Mutating a minibinder against a Helicobacter apodemus ankyrin repeat protein

The target is an ankyrin repeat domain-containing protein from Helicobacter apodemus.

Target sequence: MNFYENDCFDEKISKEELKVAIENRDNEFVIDFLEFNKHIGWNKSDFIELKECAENCNNKEIIEAINNSGLIE

Starting binder, a 93-residue minibinder: SKQAALRALKLAKLIFKVLKKLVKQGLPSAAPLIAILSKLLKRVLKRIAKYVIKNHNGDKRAKEIIKFIDNNENVSVKEFEEIIKYLAKRVMQ

Predicted complex (target, then binder):
């Protein structure tokens, strides 16, 4: 069985994909992902990395979204 | 853009997989989460449908999908799956 063609692997969103979306100002995608993940749960350190990415590229909307999400507290 | 639509499509598929699993389990305690994920999935699918309308000259079925989502509080797993399959096809074209 080819796990790399399995829907589970093809359906995963990586930290790199989120960082690229933040850098490219695809903020609707990031905000929707944050809302989804409140219920499914990446860990706290992953969201700290995303916040640092948003700070480094001055994406204030995503900085505020992460701060308001409760995901890193 | 097409990249944004592809990201949205990937997120839609992830939300759908979790939603489908929760619905299959049938746990009463999952009802609030099912409602939240359904609402989120609708929002993401409408964004993809809007991209399809823009990039396929007012695609009639994508317009119908938006109307269907807006007019139906409860969308079944089968209906979500059919919508995702169609929108995925059109995003790839």
């Amino acid at each position: 069985m080819n796990f790399y063609e399995n829907d589970c692997f093809d359906e995963k969103i990586s930290k790199e994909e989120l960082k690229v979306a933040i850098e490219n100002r695809d903020n609707e995608f990031v905000i929707d992902f944050l809302e989804f993940n409140k219920h499914i749960g990446w860990n706290k350190s992953d969201f700290i990395e995303l916040k640092e990415c948003a700070e480094n590229c001055n994406n204030k909307e995503i900085i505020e979204a992460i701060n308001n999400s409760g995901l890193i507290e | 853009s097409k990249q944004a639509a592809l990201r949205a499509l990937k997120l839609a598929k992830l939300i759908f997989k979790v939603l489908k699993k929760l619905v299959k389990q049938g746990l009463p305690s999952a009802a609030p989460l099912i409602a939240i994920l359904s609402k989120l999935l609708k929002r993401v699918l409408k964004r993809i449908a809007k991209y399809v309308i823009k990039n396929h000259n007012g695609d009639k079925r994508a317009k119908e999908i938006i109307k269907f989502i807006d007019n139906n509080e409860n969308v079944s797993v089968k209906e979500f799956e059919e919508i995702i399959k169609y929108l995925a096809k059109r995003v790839m074209q």

All structures and binding effects here are computed predictions, not measurements.

Q: Does predicted binding drop with R7Y+L11F+R43K?

A: Yes, it drops. The binder's Arg7 forms a salt bridge with target Asp26 and lies against Ala21 and Phe29, whereas tyrosine touches only Glu17. Binder Phe11 loses target Ile13, and binder Lys43 keeps the bridge to target Asp32 but not Glu35. The binder also shifts, so blame is hard to assign.

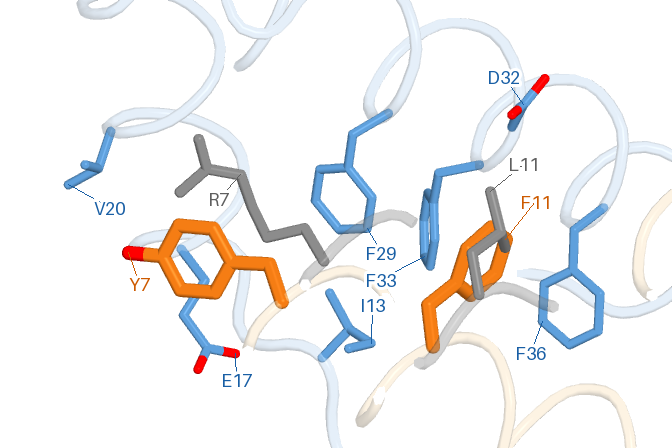
L11F and R7Y near target Ile13, Glu17, Phe29 and Phe36, with old side chains gray, new ones orange and target residues blue. In every panel, a dashed line is a polar contact in that particular model; only those that persist from model to model count as bonds in the text.

Q: Is A5V+L14Q+V18E predicted to bind better, worse or the same?

A: Better, and it becomes the running best. Like the leucine it replaces, binder Gln14 touches target Ile13 and Phe36, but it also reaches Lys12 and hydrogen-bonds to the backbone of Glu11. Binder Glu18 keeps target Phe36 and loses Ile40, while binder Val5 makes no steady contact. The hydrogen bond is a plausible, though not isolated, cause.

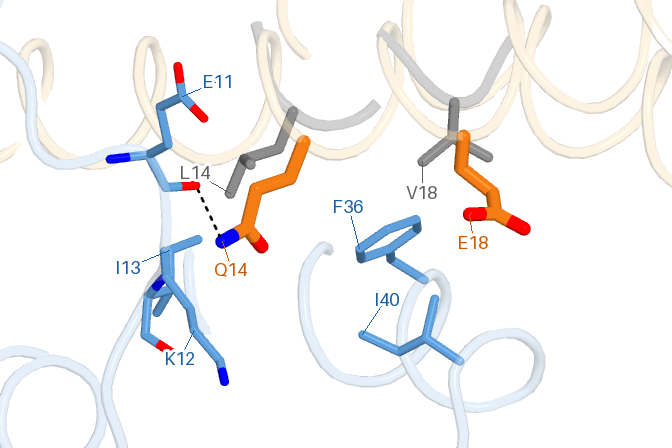
L14Q and V18E with target Glu11, Lys12, Ile13, Phe36 and Ile40.

Q: Does L11Q+K89R weaken or strengthen the modelled association?

A: It weakens it greatly. Binder Leu11 sits among target Ile13, Phe29, Asp32, Phe33 and Phe36. Glutamine hydrogen-bonds to the Phe29 backbone but loses Asp32, Phe33 and Phe36, and binder Gln14 loses its hydrogen bond. Binder position 89 makes no steady contact, so a polar amide in this greasy patch is the likely problem.

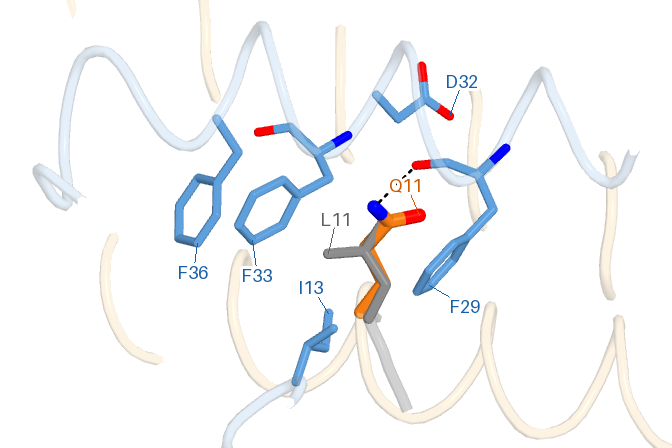
L11Q with target Ile13, Phe29, Phe33 and Phe36.

Q: Is the L6K mutant expected to bind more tightly than the running best?

A: No, predicted binding is essentially unchanged, and the mutation is not kept. Neither leucine nor lysine at binder position 6 steadily touches the target.

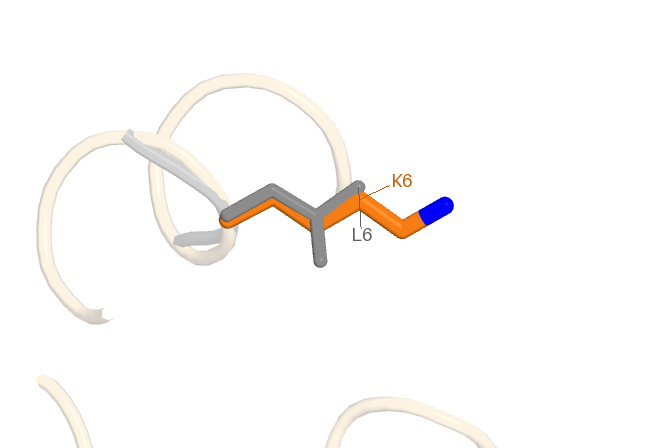
L6K, with no target residue near enough to draw.

Q: How does R7S+I36V alter the predicted interaction?

A: It diminishes it. Binder Ser7 still touches target Phe29 but loses Ala21 and the Asp26 salt bridge. Binder Val36 meets target His39 as isoleucine does, so the lost arginine seems the likelier cause. New contacts elsewhere in the binder, with target Phe3 and Asp26, do not compensate.

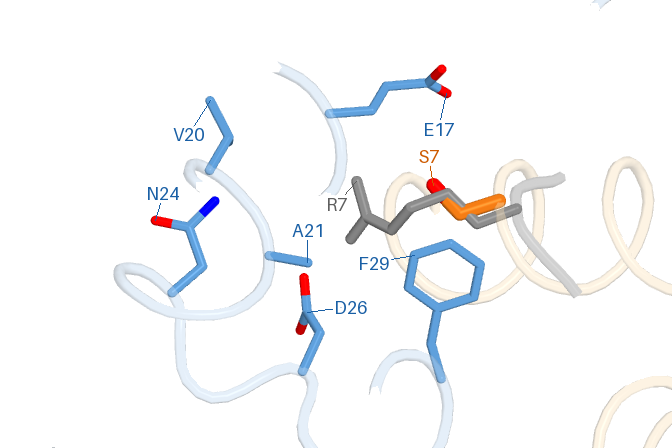
R7S with target Ala21, Asp26 and Phe29.

Q: What is the computed verdict on L33I+K85H: tighter, looser or the same?

A: Tighter, and this mutant becomes the running best. Binder Leu33 rests on target His39, which isoleucine only grazes, and binder position 85 has no steady target contact either way. The contacts do not explain the gain.

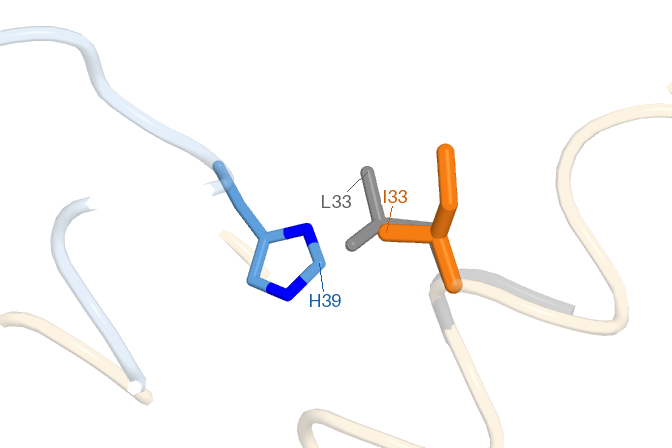
L33I beside target His39.

Q: Does predicted binding fall with R7K+R47H?

A: Yes, sharply, and the binder can no longer be placed reliably on the target. In the running best, binder Arg7 pairs with target Asp26, and binder Arg47 with target Glu28 and Asp32. Lysine keeps the charge without arginine's broad tip, and histidine is shorter and mostly neutral, so either could undermine these bridges.

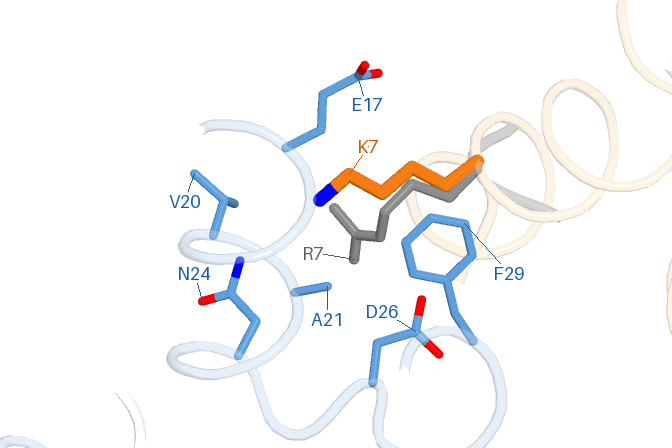
R7K, laid onto the earlier design's pose, with target Ala21, Asp26 and Phe29.

Q: Is L37H predicted to be better, worse or the same for binding?

A: About the same, so the binder keeps Leu37. Histidine touches target Phe36 and His39 just as leucine does, suggesting that this site tolerates a more polar side chain of similar bulk.

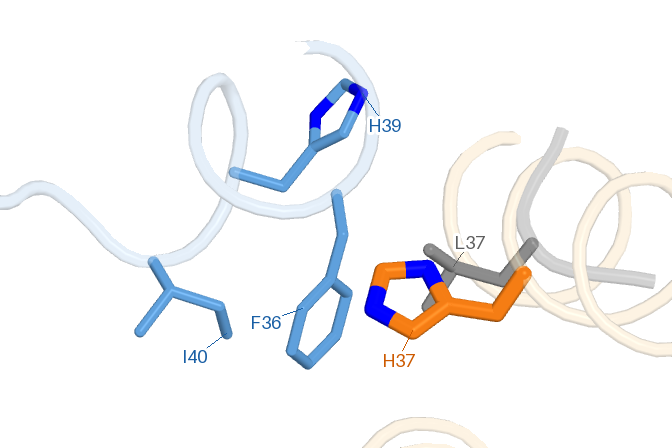
L37H with target Phe36, His39 and Ile40.

Q: Does A4R+R7Q+Q14F weaken or strengthen the predicted association?

A: It weakens it. Binder Arg4 reaches the backbone of target Asn24 and lies against Asp26, which alanine only brushes. However, binder Gln7 loses the Asp26 salt bridge, and binder Phe14 trades the hydrogen bond to target Glu11 for contact with Ile13 and Ile40. The polar links lost may outweigh the contacts gained.

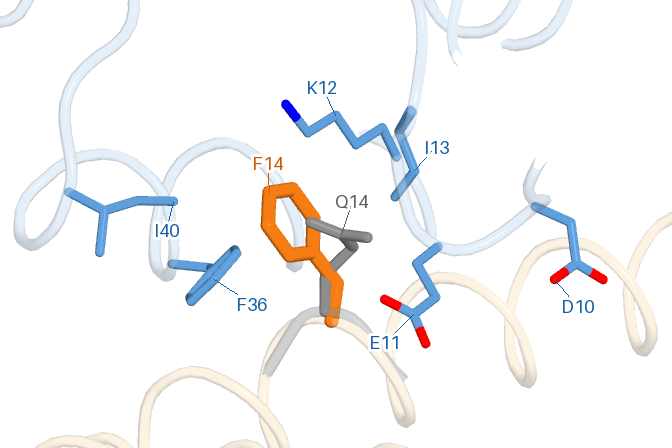
Q14F with target Glu11, Ile13, Phe36 and Ile40.

Q: Is A4V+E18R+R43K expected to bind more tightly than the running best?

A: No, predicted binding is much weaker. Binder Val4 settles against target Asp26, while binder Arg7 loses its packing there and on Ala21, perhaps through crowding. Binder Arg18 still touches target Phe36 and Ile40, and binder Lys43 still bridges to target Asp32. These modest changes do not fully explain so large a drop.

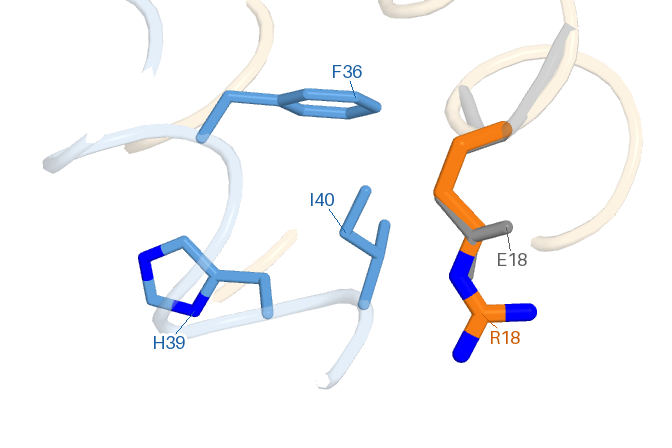
E18R with target Phe36, His39 and Ile40.

Q: How does L11A alter the modelled interaction?

A: It diminishes it severely. Binder Ala11 reaches only target Phe29, giving up leucine's contacts with Ile13, Asp32, Phe33 and Phe36. This lone mutation shows that position 11 matters, probably because it must fill the hydrophobic patch.

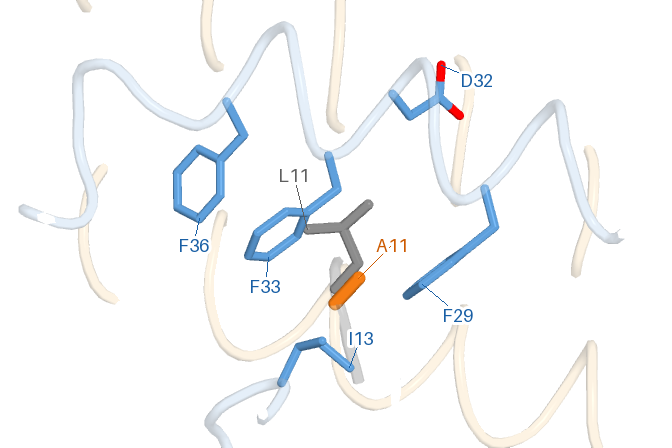
L11A with target Ile13, Phe29, Phe33 and Phe36.

Q: What is the predicted verdict on L40K+R47H: tighter, looser or the same?

A: Far looser, with no trustworthy binding arrangement. Lysine puts a charge where binder Leu40 lies against target Asp32, Glu35 and Phe36, and histidine again replaces the arginine that bridges to target Glu28 and Asp32. Both R47H mutants fare badly, which suggests that binder Arg47 matters, though it is never changed alone.

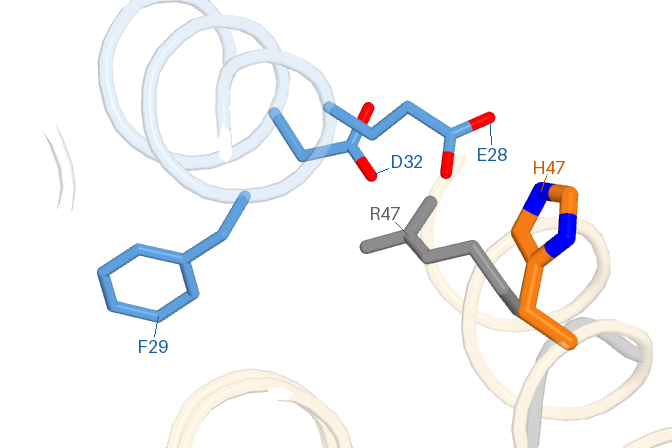
R47H, laid onto the earlier design's pose, with target Glu28, Phe29 and Asp32.

Q: Does computed binding drop with K13V+E18V+I33L?

A: Yes, it drops. Binder Val13 gains contact with target Tyr4 and Phe9, binder Val18 keeps target Phe36 but loses Ile40, and binder Leu33 rests on target His39 again. The last two mutations each undo part of an earlier gain, which may outweigh the new contacts.

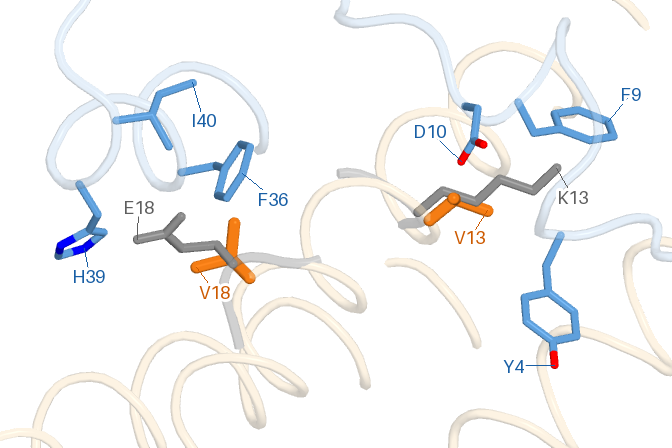
E18V and K13V with target Tyr4, Phe9, Phe36 and Ile40.

Q: Is R7F+A8L+L11W predicted to bind better, worse or the same?

A: Much worse, and its position on the target becomes uncertain. Phenylalanine cannot form binder Arg7's salt bridge with target Asp26. Binder Ala8 just skims target Phe29 and binder Leu11 already nestles beside it, so leucine and tryptophan may overcrowd the area.

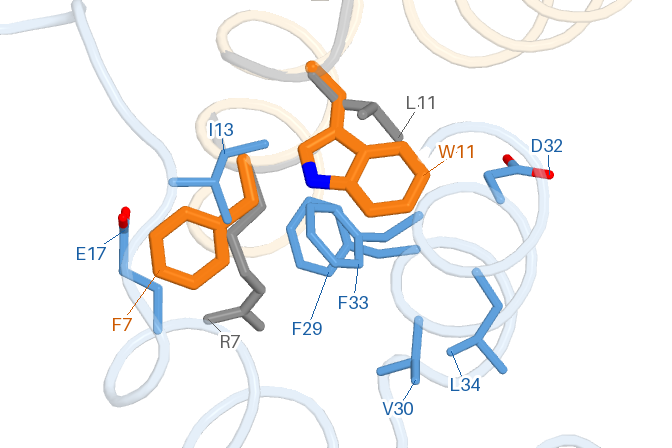
L11W and R7F, laid onto the earlier design's pose, with target Ile13, Phe29 and Phe33.

Q: Does L40F weaken or strengthen the predicted association?

A: It weakens it. Binder Phe40 keeps target Glu35 and Phe36 but loses Asp32. Binder Val44 also loses that aspartate, and binder Leu11 loses target Phe33. The rigid ring seems to fit less well than leucine, disturbing its neighbours.

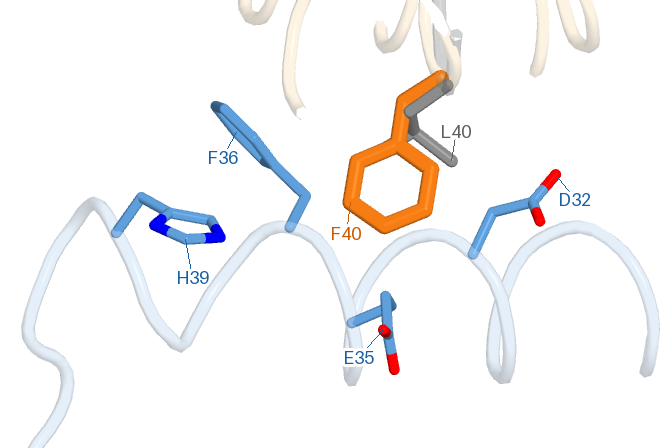
L40F with target Asp32, Glu35 and Phe36.

Q: Is K13H+L40H expected to bind more tightly than the running best?

A: No, predicted binding is weaker. Binder His13 gains contact with target Phe9, including a backbone hydrogen bond, but binder Lys10 loses its hold on target Lys12. Binder His40 keeps only target Glu35, leaving Asp32 and Phe36. As with lysine and phenylalanine, the result fits a preference for leucine here.

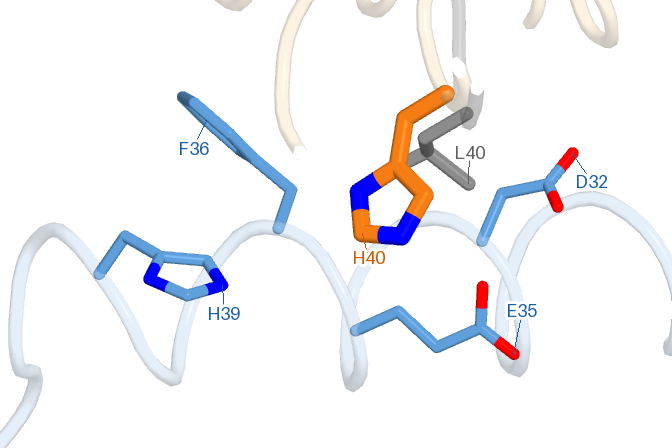
L40H with target Asp32, Glu35 and Phe36.

Q: How does Q14D+L37T+V44S alter the computed interaction?

A: It diminishes it greatly, and the binder shifts. Binder Asp14 loses the hydrogen bond to target Glu11 and hardly reaches Phe36. Binder Thr37 loses target Phe36 and His39, and binder Ser44 loses target Asp32. All three side chains are smaller and probably fall short of their partners.

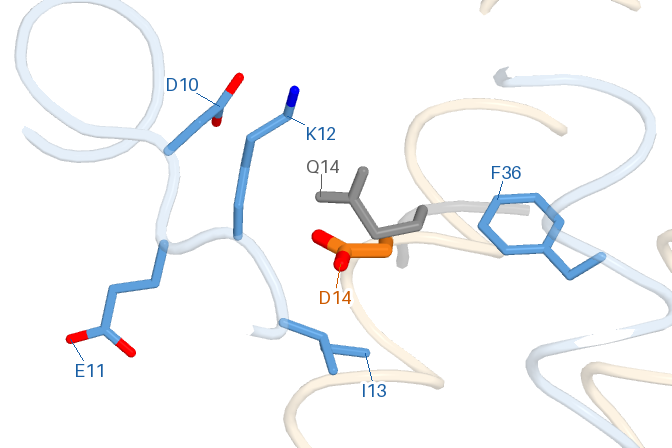
Q14D with target Glu11, Ile13 and Phe36.

Q: What is the predicted verdict on I15V: tighter, looser or the same?

A: Tighter, making this mutant the running best. Isoleucine and valine at binder position 15 both touch target Phe36. The smaller valine may sit more comfortably against the ring, but the contacts reveal no difference.

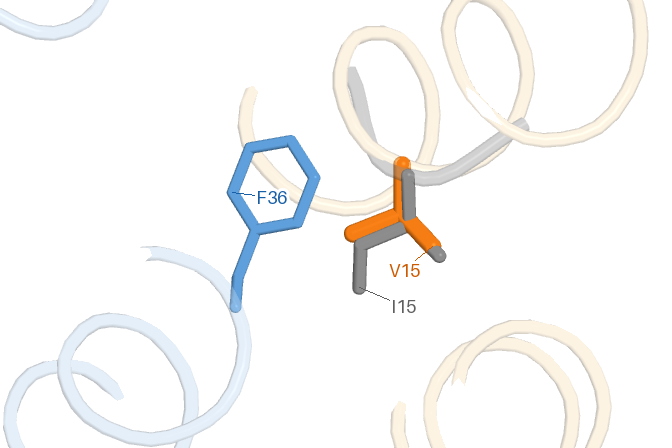
I15V beside target Phe36.

Q: Does predicted binding drop with L6K+V15I+M92N?

A: Yes, it drops. Binder positions 6 and 92 make no steady target contact, and binder Ile15 still touches target Phe36. Since L6K alone was neutral earlier and I15V alone helped, restoring isoleucine is the likeliest cause, although M92N may contribute.

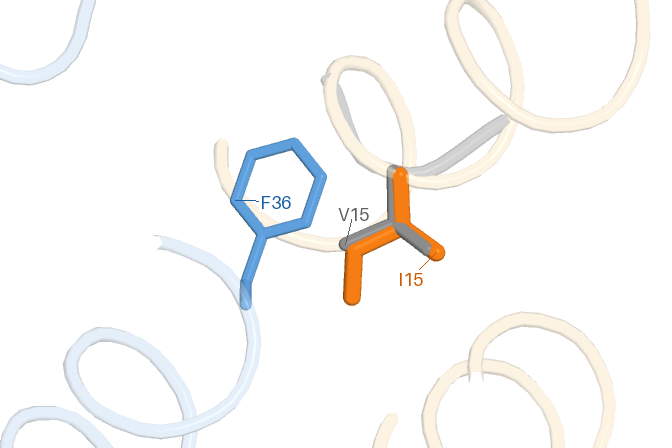
V15I beside target Phe36.

Q: Which design is best overall?

A: The one carrying A5V+L14Q+I15V+V18E+L33I+K85H. It is predicted to bind far better than the starting design, and its interface is modelled with confidence.

Final binder: SKQAVLRALKLAKQVFKELKKLVKQGLPSAAPIIAILSKLLKRVLKRIAKYVIKNHNGDKRAKEIIKFIDNNENVSVKEFEEIIHYLAKRVMQ

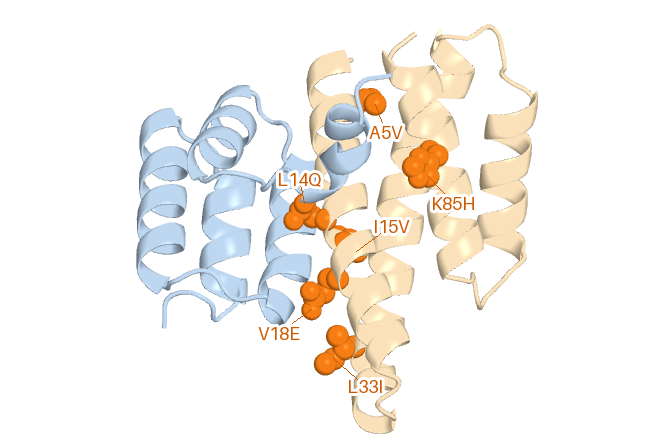
The final complex, with the target pale blue, the binder pale orange and side chains that differ from the start as orange spheres.

Q: What does this target want from a binder?

A: The predictions favor a closely fitted hydrophobic centre. Leucine suits binder position 11, among target Ile13, Phe29, Phe33 and Phe36, and binder position 40, against target Asp32 and Phe36. Every replacement tried at either site appears in a mutant with weaker predicted binding. Beside target Phe36, the binder does better with valine than isoleucine at 15, and accepts leucine or histidine at 37.

Around that centre, the predictions favor long, positively charged side chains facing the target's acidic residues: binder Arg7 to target Asp26, binder Arg43 to target Asp32, and binder Arg47 to target Glu28 and Asp32. Binder Lys10 and Lys17, both untested, add bridges to target Glu17 and Asp10 respectively. Binder Gln14, which hydrogen-bonds to the backbone of target Glu11, and binder Glu18, against target Phe36 and Ile40, also look worth keeping. The evidence for these two and for the arginines comes only from combined mutations.

The predictions argue against small, polar or bulky aromatic residues at binder positions 11 and 40, against replacing those arginines, even with lysine, and against shrinking positions 14, 37 and 44 together. Extra contacts with target Phe3, Tyr4 or Phe9 never come with a predicted gain in these mutants.